User: The target is a pullulanase from Bacillaceae, or possibly one domain of it, and the binder is an antibody Fv.

Target: MIITGHTMEELKDPTGILSGSRHEMMLAIEVPEDDEMYSESGLYIKAIFVQDGDESRIAQYQIIERDSESILDFELEEDEEAQLLQYCKEAVTN

Starting design: VH: QVQLVQSGAEVKKPGASVKVSCKASGYTSTSRMLNWMRQAPGQGLEWMGWIQIGDGETTYADKFQGRVTFTLDTSISTAYMELSRLRSDDTAVYYCARTGARIPGYAYWGQGTLVTVSS VL: DVVMTQSPLSLPVTLGQPASISCRSSQSVVYSKGRSFLHWYLQKPGQSPQLLIYLASKRASGVPDRFSGSGSGTDFTLKISRVEAEDVGVYYCMQNLHLPRTFGQGTKLEIK

What is the site like?

Advisor: It is mostly acidic loops, Asp35 to Ser41 and Ser70 to Glu77, with strand residues around Gln60 and helical Glu80 and Glu81. All structures and binding outcomes here are computed, not measured. Binder residues carry HC or LC for heavy or light chain, and unlabelled residues are the target's. Numbering is sequential along each chain.

User: HC Arg98, in CDR-H3, forms a salt bridge with Glu75, HC Tyr106 grazes Asp73, and HC Ile53 has no steady contact. Can HC I53V + HC R98N + HC Y106F out-bind the starting parent?

Advisor: No, it ties in the predictions, so the parent stays. None of the new residues holds a contact, which suggests that this salt bridge is dispensable.

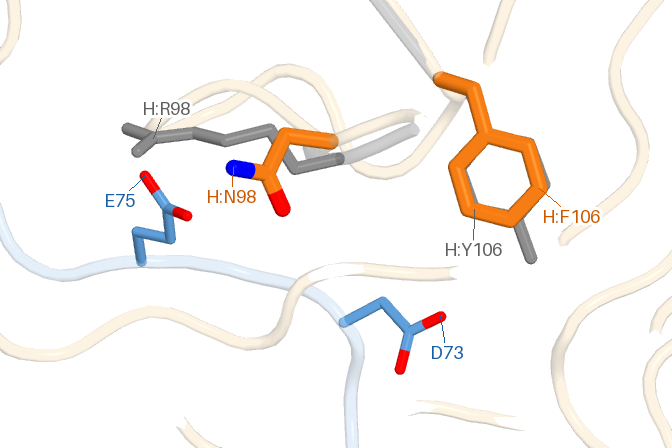
HC R98N + HC Y106F near Asp73 and Glu75, with old side chains gray, new ones orange and target residues blue. The close-ups each come from a single predicted structure, whose polar contacts are dashed; the text goes by what most predictions agree on, which may be fewer bonds.

User: LC Arg35, in CDR-L1, hydrogen-bonds to the backbone of Glu33, Asp35 and Glu36, and LC Leu55, in CDR-L2, rests against Glu36. How's binding affected by LC R35S + LC L55D?

Advisor: As modelled, it isn't, really. LC Ser35 loses those bonds and LC Asp55 puts a like charge near Glu36. The contacts don't explain why that is tolerated.

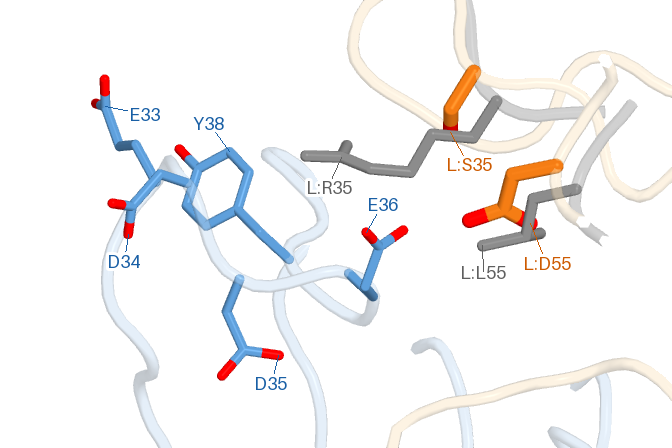
LC R35S + LC L55D beside Glu33, Asp35 and Glu36.

User: HC Ser31, in CDR-H1, has no steady partner. LC Tyr31, in CDR-L1, bonds to the Met37 backbone and lies against Met37, Glu65 and Leu72. True or false: HC S31A + LC Y31I would outperform the parent.

Advisor: True, by a large predicted margin, and it becomes the parent. LC Ile31 fits against Ser39, Glu65 and Leu72, HC Ala31 brushes Glu75, and LC Ser32 gains a backbone bond with Glu40. The smaller isoleucine may let its loop settle better, though neither swap is tested alone.

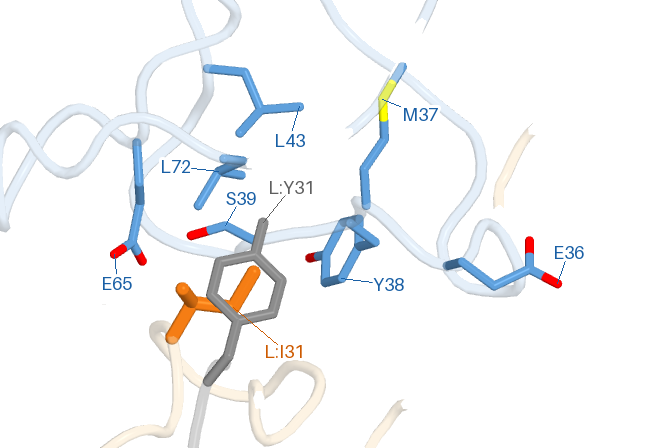
LC Y31I among Met37, Ser39, Glu65 and Leu72.

User: In CDR-H3, HC Arg102 forms salt bridges with Asp35 and Glu80, and HC Pro104 sits on Asp73 and Phe74. LC Phe37 meets Leu72 and Phe74. Is HC R102Y + HC P104E + LC F37W likely to make the binder stickier?

Advisor: No, it is predicted to be far less sticky. No reliable bound arrangement emerges, so the new contacts are unknown. Removing a positive charge and adding a negative one plausibly suits this acidic surface poorly.

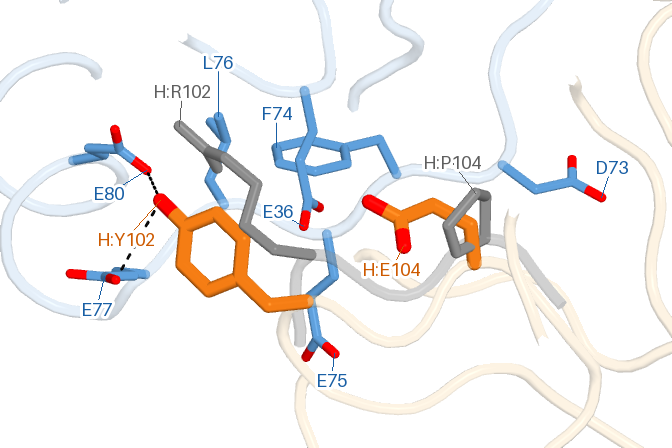
HC R102Y + HC P104E with Asp73, Phe74 and Glu80.

User: HC Ala31 brushes Glu75, and LC Lys33, in CDR-L1, pairs with Glu40. Is HC A31S + LC K33A an upgrade?

Advisor: No, it's a predicted downgrade. LC Ala33 touches Tyr38, but the salt bridge goes, as do LC Ser32's backbone bonds to Glu40 and Glu65. Either those losses or the return to HC Ser31 could be responsible.

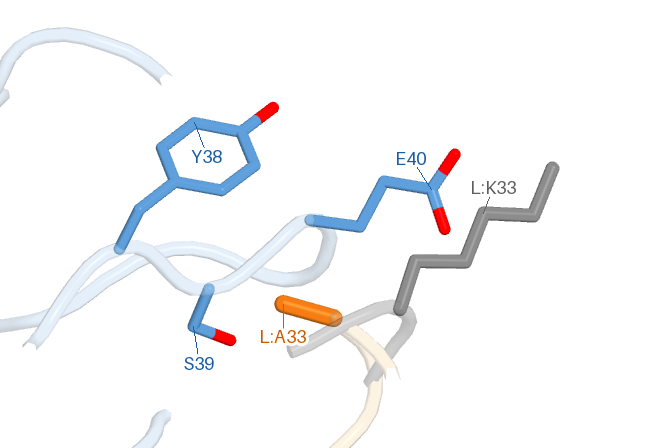
LC K33A beside Tyr38, Ser39 and Glu40.

User: HC Arg32, in CDR-H1, touches Tyr61 and pairs with Glu81. In CDR-H2, HC Asp55 bonds to Gln60, which HC Glu57 skims. Can HC R32K + HC D55E + HC E57V out-bind the parent?

Advisor: No, the computed result is a tie. HC Lys32 keeps the Glu81 bridge, HC Glu55 pairs with Arg22 and Arg57, and HC Val57 leans on Gln60. The added salt bridges may only repay the cost of shedding water.

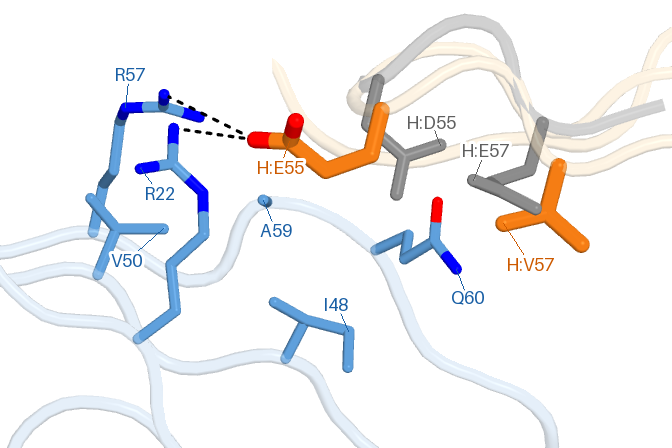
HC D55E + HC E57V near Arg22, Arg57 and Gln60.

User: HC Trp50, in CDR-H2, covers Ile71, and LC Leu97, in CDR-L3, touches Ser70. How's binding affected by HC W50Y + LC L97Y?

Advisor: Very negatively, in the predictions. LC Tyr97 adds hydrogen bonds to Glu65 and Ser68, but HC Tyr50 hardly reaches Ile71. Losing the broad indole's hydrophobic contact may outweigh those polar gains.

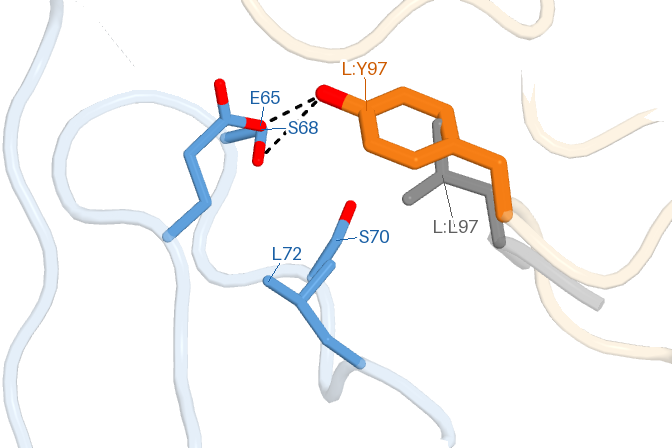
LC L97Y with Glu65, Ser68, Ser70 and Leu72.

User: HC Gly100 grazes Glu75, while LC Arg101, in CDR-L3, pairs with Asp73 and bonds to the Ile71 backbone. True or false: HC G100R + LC R101I would outperform the parent.

Advisor: False, it is expected to underperform. LC Ile101 holds no contact, and HC Arg100 still only grazes Glu75. HC Arg32 picks up Asp73, but apparently cannot make up for the well-placed arginine that is lost.

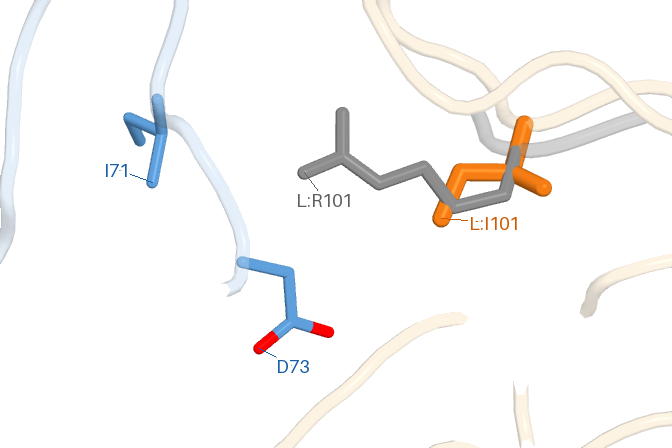
LC R101I beside Ile71 and Asp73.

User: HC Trp50 covers Ile71, and LC Ser32, in CDR-L1, bonds through its backbone to Glu40 and Glu65. Is HC W50F + LC S32Y likely to make the binder stickier?

Advisor: No, far less sticky, as modelled. LC Tyr32 keeps those bonds and adds packing against Glu40, Ser41 and Asp67, while HC Phe50 loses Ile71. Both mutants with a smaller ring at HC 50 fare badly, which implicates the tryptophan, though each also adds a bulky LC tyrosine.

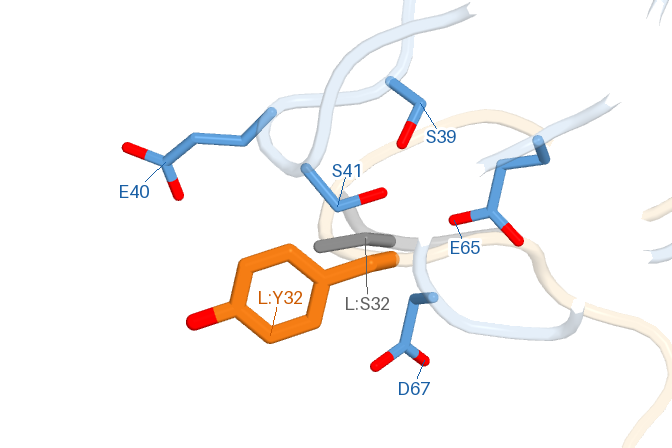
LC S32Y near Glu40, Ser41, Glu65 and Asp67.

User: HC Ser29 has no steady contact in this parent. HC Arg102 bridges Asp35 and Glu80 and lies along Met37 and Phe74. Is HC S29A + HC R102S an upgrade?

Advisor: No, it's a computed downgrade. HC Ala29 gains nothing, and HC Ser102 makes only a hydrogen bond to Glu77. Serine presumably lacks the reach and charge to link the two acids.

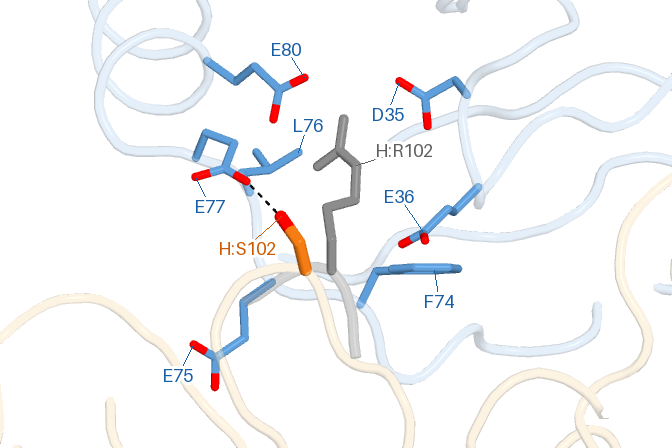
HC R102S with Asp35, Glu77 and Glu80.

User: HC Asp55 bonds to Gln60, and HC Arg102 holds those same acids. Can HC D55N + HC R102Y out-bind the parent?

Advisor: No, it is predicted to fall short. HC Asn55 touches Gln60 without the hydrogen bond. HC Tyr102 bonds to Glu80 and the Glu75 backbone, but neutral contacts seem a poor substitute for salt bridges here.

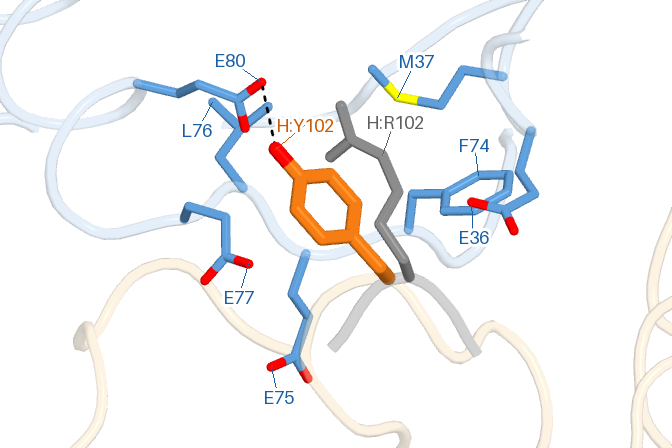
HC R102Y near Glu75, Glu77 and Glu80.

User: HC Arg32 meets Tyr61 and Glu81, and LC Ile31 meets Ser39, Glu65 and Leu72. How's binding affected by HC R32I + LC I31T?

Advisor: Negatively, as computed. HC Ile32 touches Glu75 but gives up the Glu81 salt bridge, and LC Thr31 keeps only Glu65. Lost charge and thinner packing could each contribute.

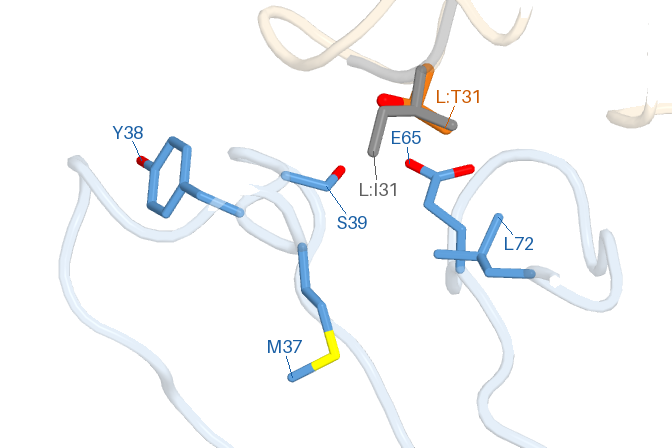
LC I31T among Ser39, Glu65 and Leu72.

User: HC Met33, in CDR-H1, skims Asp73 and Glu75, and HC Gly54, in CDR-H2, skims Arg57 and Ala59. True or false: HC M33E + HC G54E would outperform the parent.

Advisor: False, it is predicted to underperform badly. HC Glu54 pairs with Arg57, but HC Glu33 sits near Asp73, and HC Trp50 loses Ile71. Repulsion between the acids may disturb that patch.

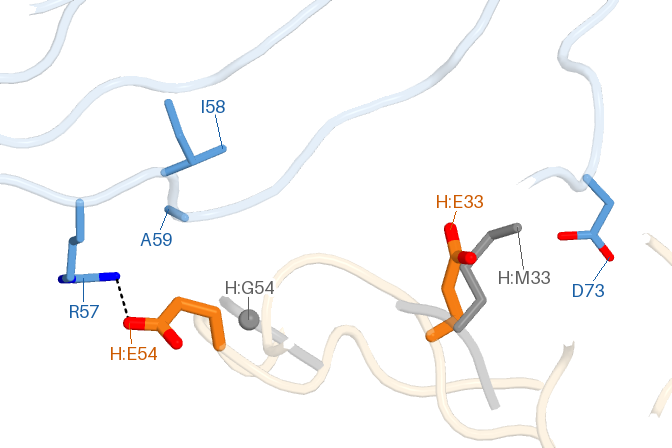
HC M33E + HC G54E with Arg57, Ala59 and Asp73.

User: In CDR-H3, HC Thr99 bonds to Glu75 and HC Ala101 grazes Glu77. LC Lys33 pairs with Glu40. Is HC T99V + HC A101G + LC K33S likely to make the binder stickier?

Advisor: Yes, the predictions make it stickier, and it becomes the parent. HC Val99 nestles against Asp73 and Glu75, HC Gly101 bonds backbone to backbone with Glu75, and LC Ser33 bonds to the Tyr38 backbone. Glycine's flexibility may improve the fit, though no swap is isolated. The Glu40 salt bridge appears replaceable.

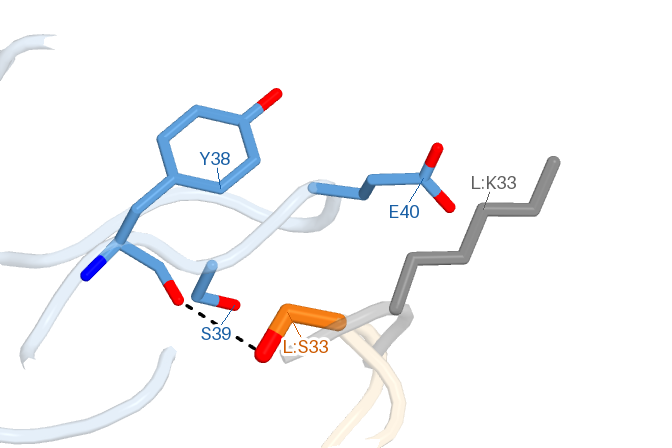
LC K33S beside Tyr38, Ser39 and Glu40.

User: HC Gln52, in CDR-H2, bonds to Gln60, and LC Arg35 to the backbone of Asp35, Glu36 and Tyr38. Is HC Q52F + LC R35H an upgrade?

Advisor: Yes, it's a predicted upgrade and the new parent. HC Phe52 lies across Gln60 and Gln62, while HC Ala31 gains packing with Ile58 and Gln60 and a backbone bond with Tyr61. LC His35 makes only faint contact, so a closer fit along the strand is the likelier cause.

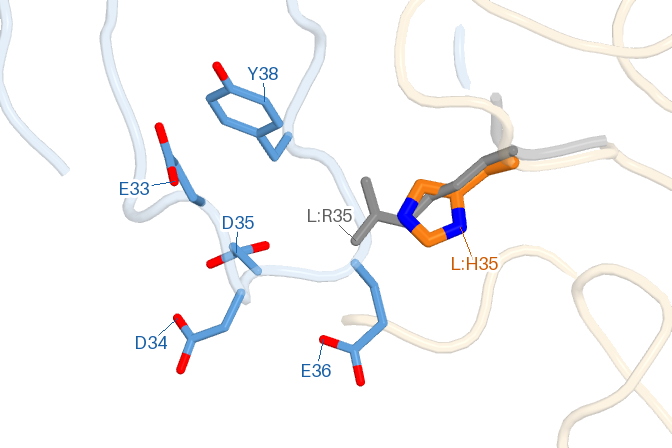
LC R35H near Asp35, Glu36 and Tyr38.

User: HC Asp55 bonds to Gln60, HC Arg102 bridges Asp35 and Glu80, and HC Pro104 sits on Phe74. Can HC D55L + HC R102K + HC P104R out-bind the parent?

Advisor: No, it falls far short in the predictions. HC Lys102 keeps both bridges, HC Arg104 adds one to Glu36, and HC Leu55 meets Ile48 and Gln60. Those contacts don't explain the drop. Removing proline may loosen CDR-H3, and HC Ala31's lost bond with Tyr61 may also matter.

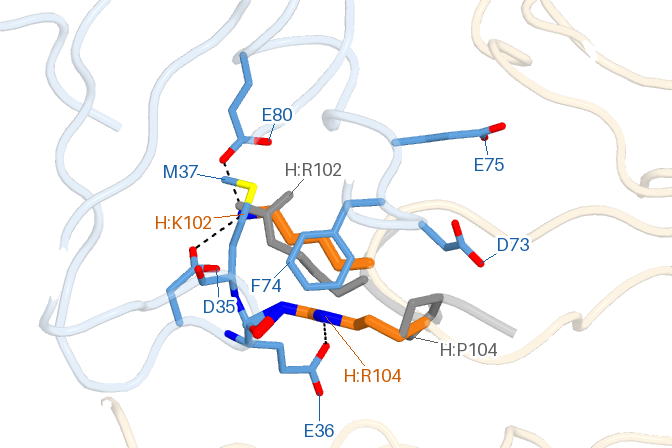
HC R102K + HC P104R with Asp35, Glu36, Phe74 and Glu80.

User: HC Glu57 bonds to Gln60, and LC His35 skims Asp35, Glu36 and Tyr38. How's binding affected by HC E57D + LC H35K?

Advisor: It isn't, really, as modelled, so the parent stays. HC Asp57 keeps the bond, and LC Lys35 reaches Glu36 and the Tyr38 backbone. Both positions seem tolerant.

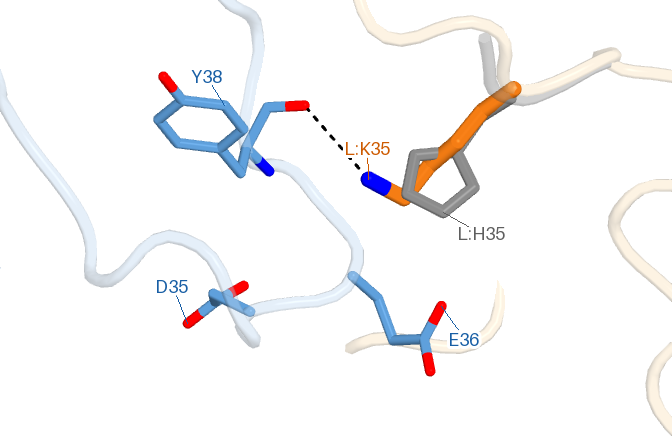
LC H35K beside Asp35, Glu36 and Tyr38.

User: HC Asp55 touches Ala59 and bonds to Gln60, and LC Ser32's hydroxyl bonds to Ser41 and Glu65. True or false: HC D55Y + LC S32N would outperform the parent.

Advisor: False, it is expected to underperform. HC Tyr55 gains Ile48 and a backbone bond with Ala59 but drops the Gln60 bond. LC Asn32 keeps Ser41 but loses the side-chain bond to Glu65. HC Ala31 again loses its Tyr61 bond, hinting that hydrophobic bulk at HC 55 disturbs the strand contact.

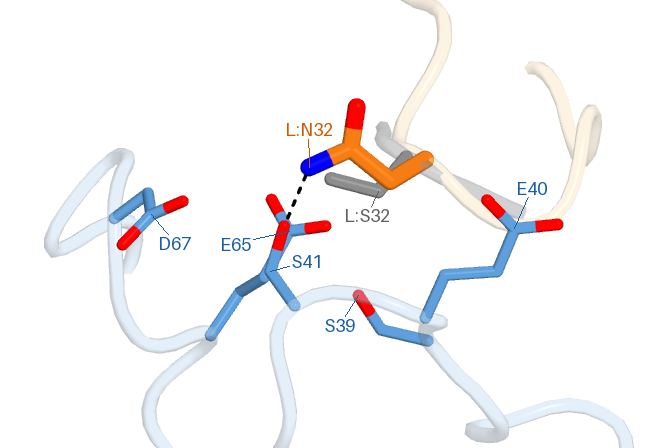
LC S32N near Glu40, Ser41 and Glu65.

User: Which design comes out best?

Advisor: The one carrying HC S31A + HC Q52F + HC T99V + HC A101G + LC Y31I + LC K33S + LC R35H. It is predicted to bind far better than the start, with a confidently modelled interface.

Final design: VH: QVQLVQSGAEVKKPGASVKVSCKASGYTSTARMLNWMRQAPGQGLEWMGWIFIGDGETTYADKFQGRVTFTLDTSISTAYMELSRLRSDDTAVYYCARVGGRIPGYAYWGQGTLVTVSS VL: DVVMTQSPLSLPVTLGQPASISCRSSQSVVISSGHSFLHWYLQKPGQSPQLLIYLASKRASGVPDRFSGSGSGTDFTLKISRVEAEDVGVYYCMQNLHLPRTFGQGTKLEIK

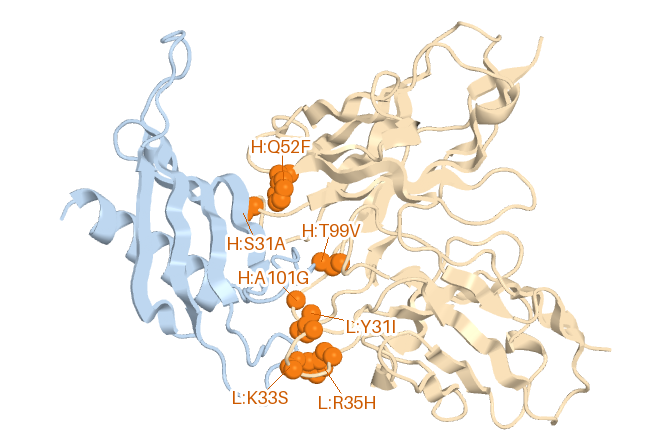
The final complex, with the target pale blue, the binder pale orange and changed side chains as orange spheres.

User: What does this target want from a binder?

Advisor: The swaps come in groups, so each position's role is an inference. The predictions favor positive charge in particular places: HC Arg102 between Asp35 and Glu80, LC Arg101 at Asp73, and probably a basic residue at HC 32. They favor hydrophobic cover from HC Trp50 on Ile71, HC Pro104 and LC Phe37 on Phe74, and HC Phe52 over Gln60 and Gln62.

Elsewhere they favor compact residues that can come close: HC Ala31, HC Gly101 and LC Ser33 for bonds to the target's backbone, HC Val99 and LC Ile31 for packing, and HC Asp55 and LC Ser32 for side-chain hydrogen bonds. HC 57, HC 98 and LC 35 look more forgiving.

They disfavor new acids near Asp73, smaller rings at HC 50, neutral residues at HC 102 or LC 101, and hydrophobic bulk at HC 55. Extra salt bridges alone don't reliably improve predicted binding, even on this acidic site.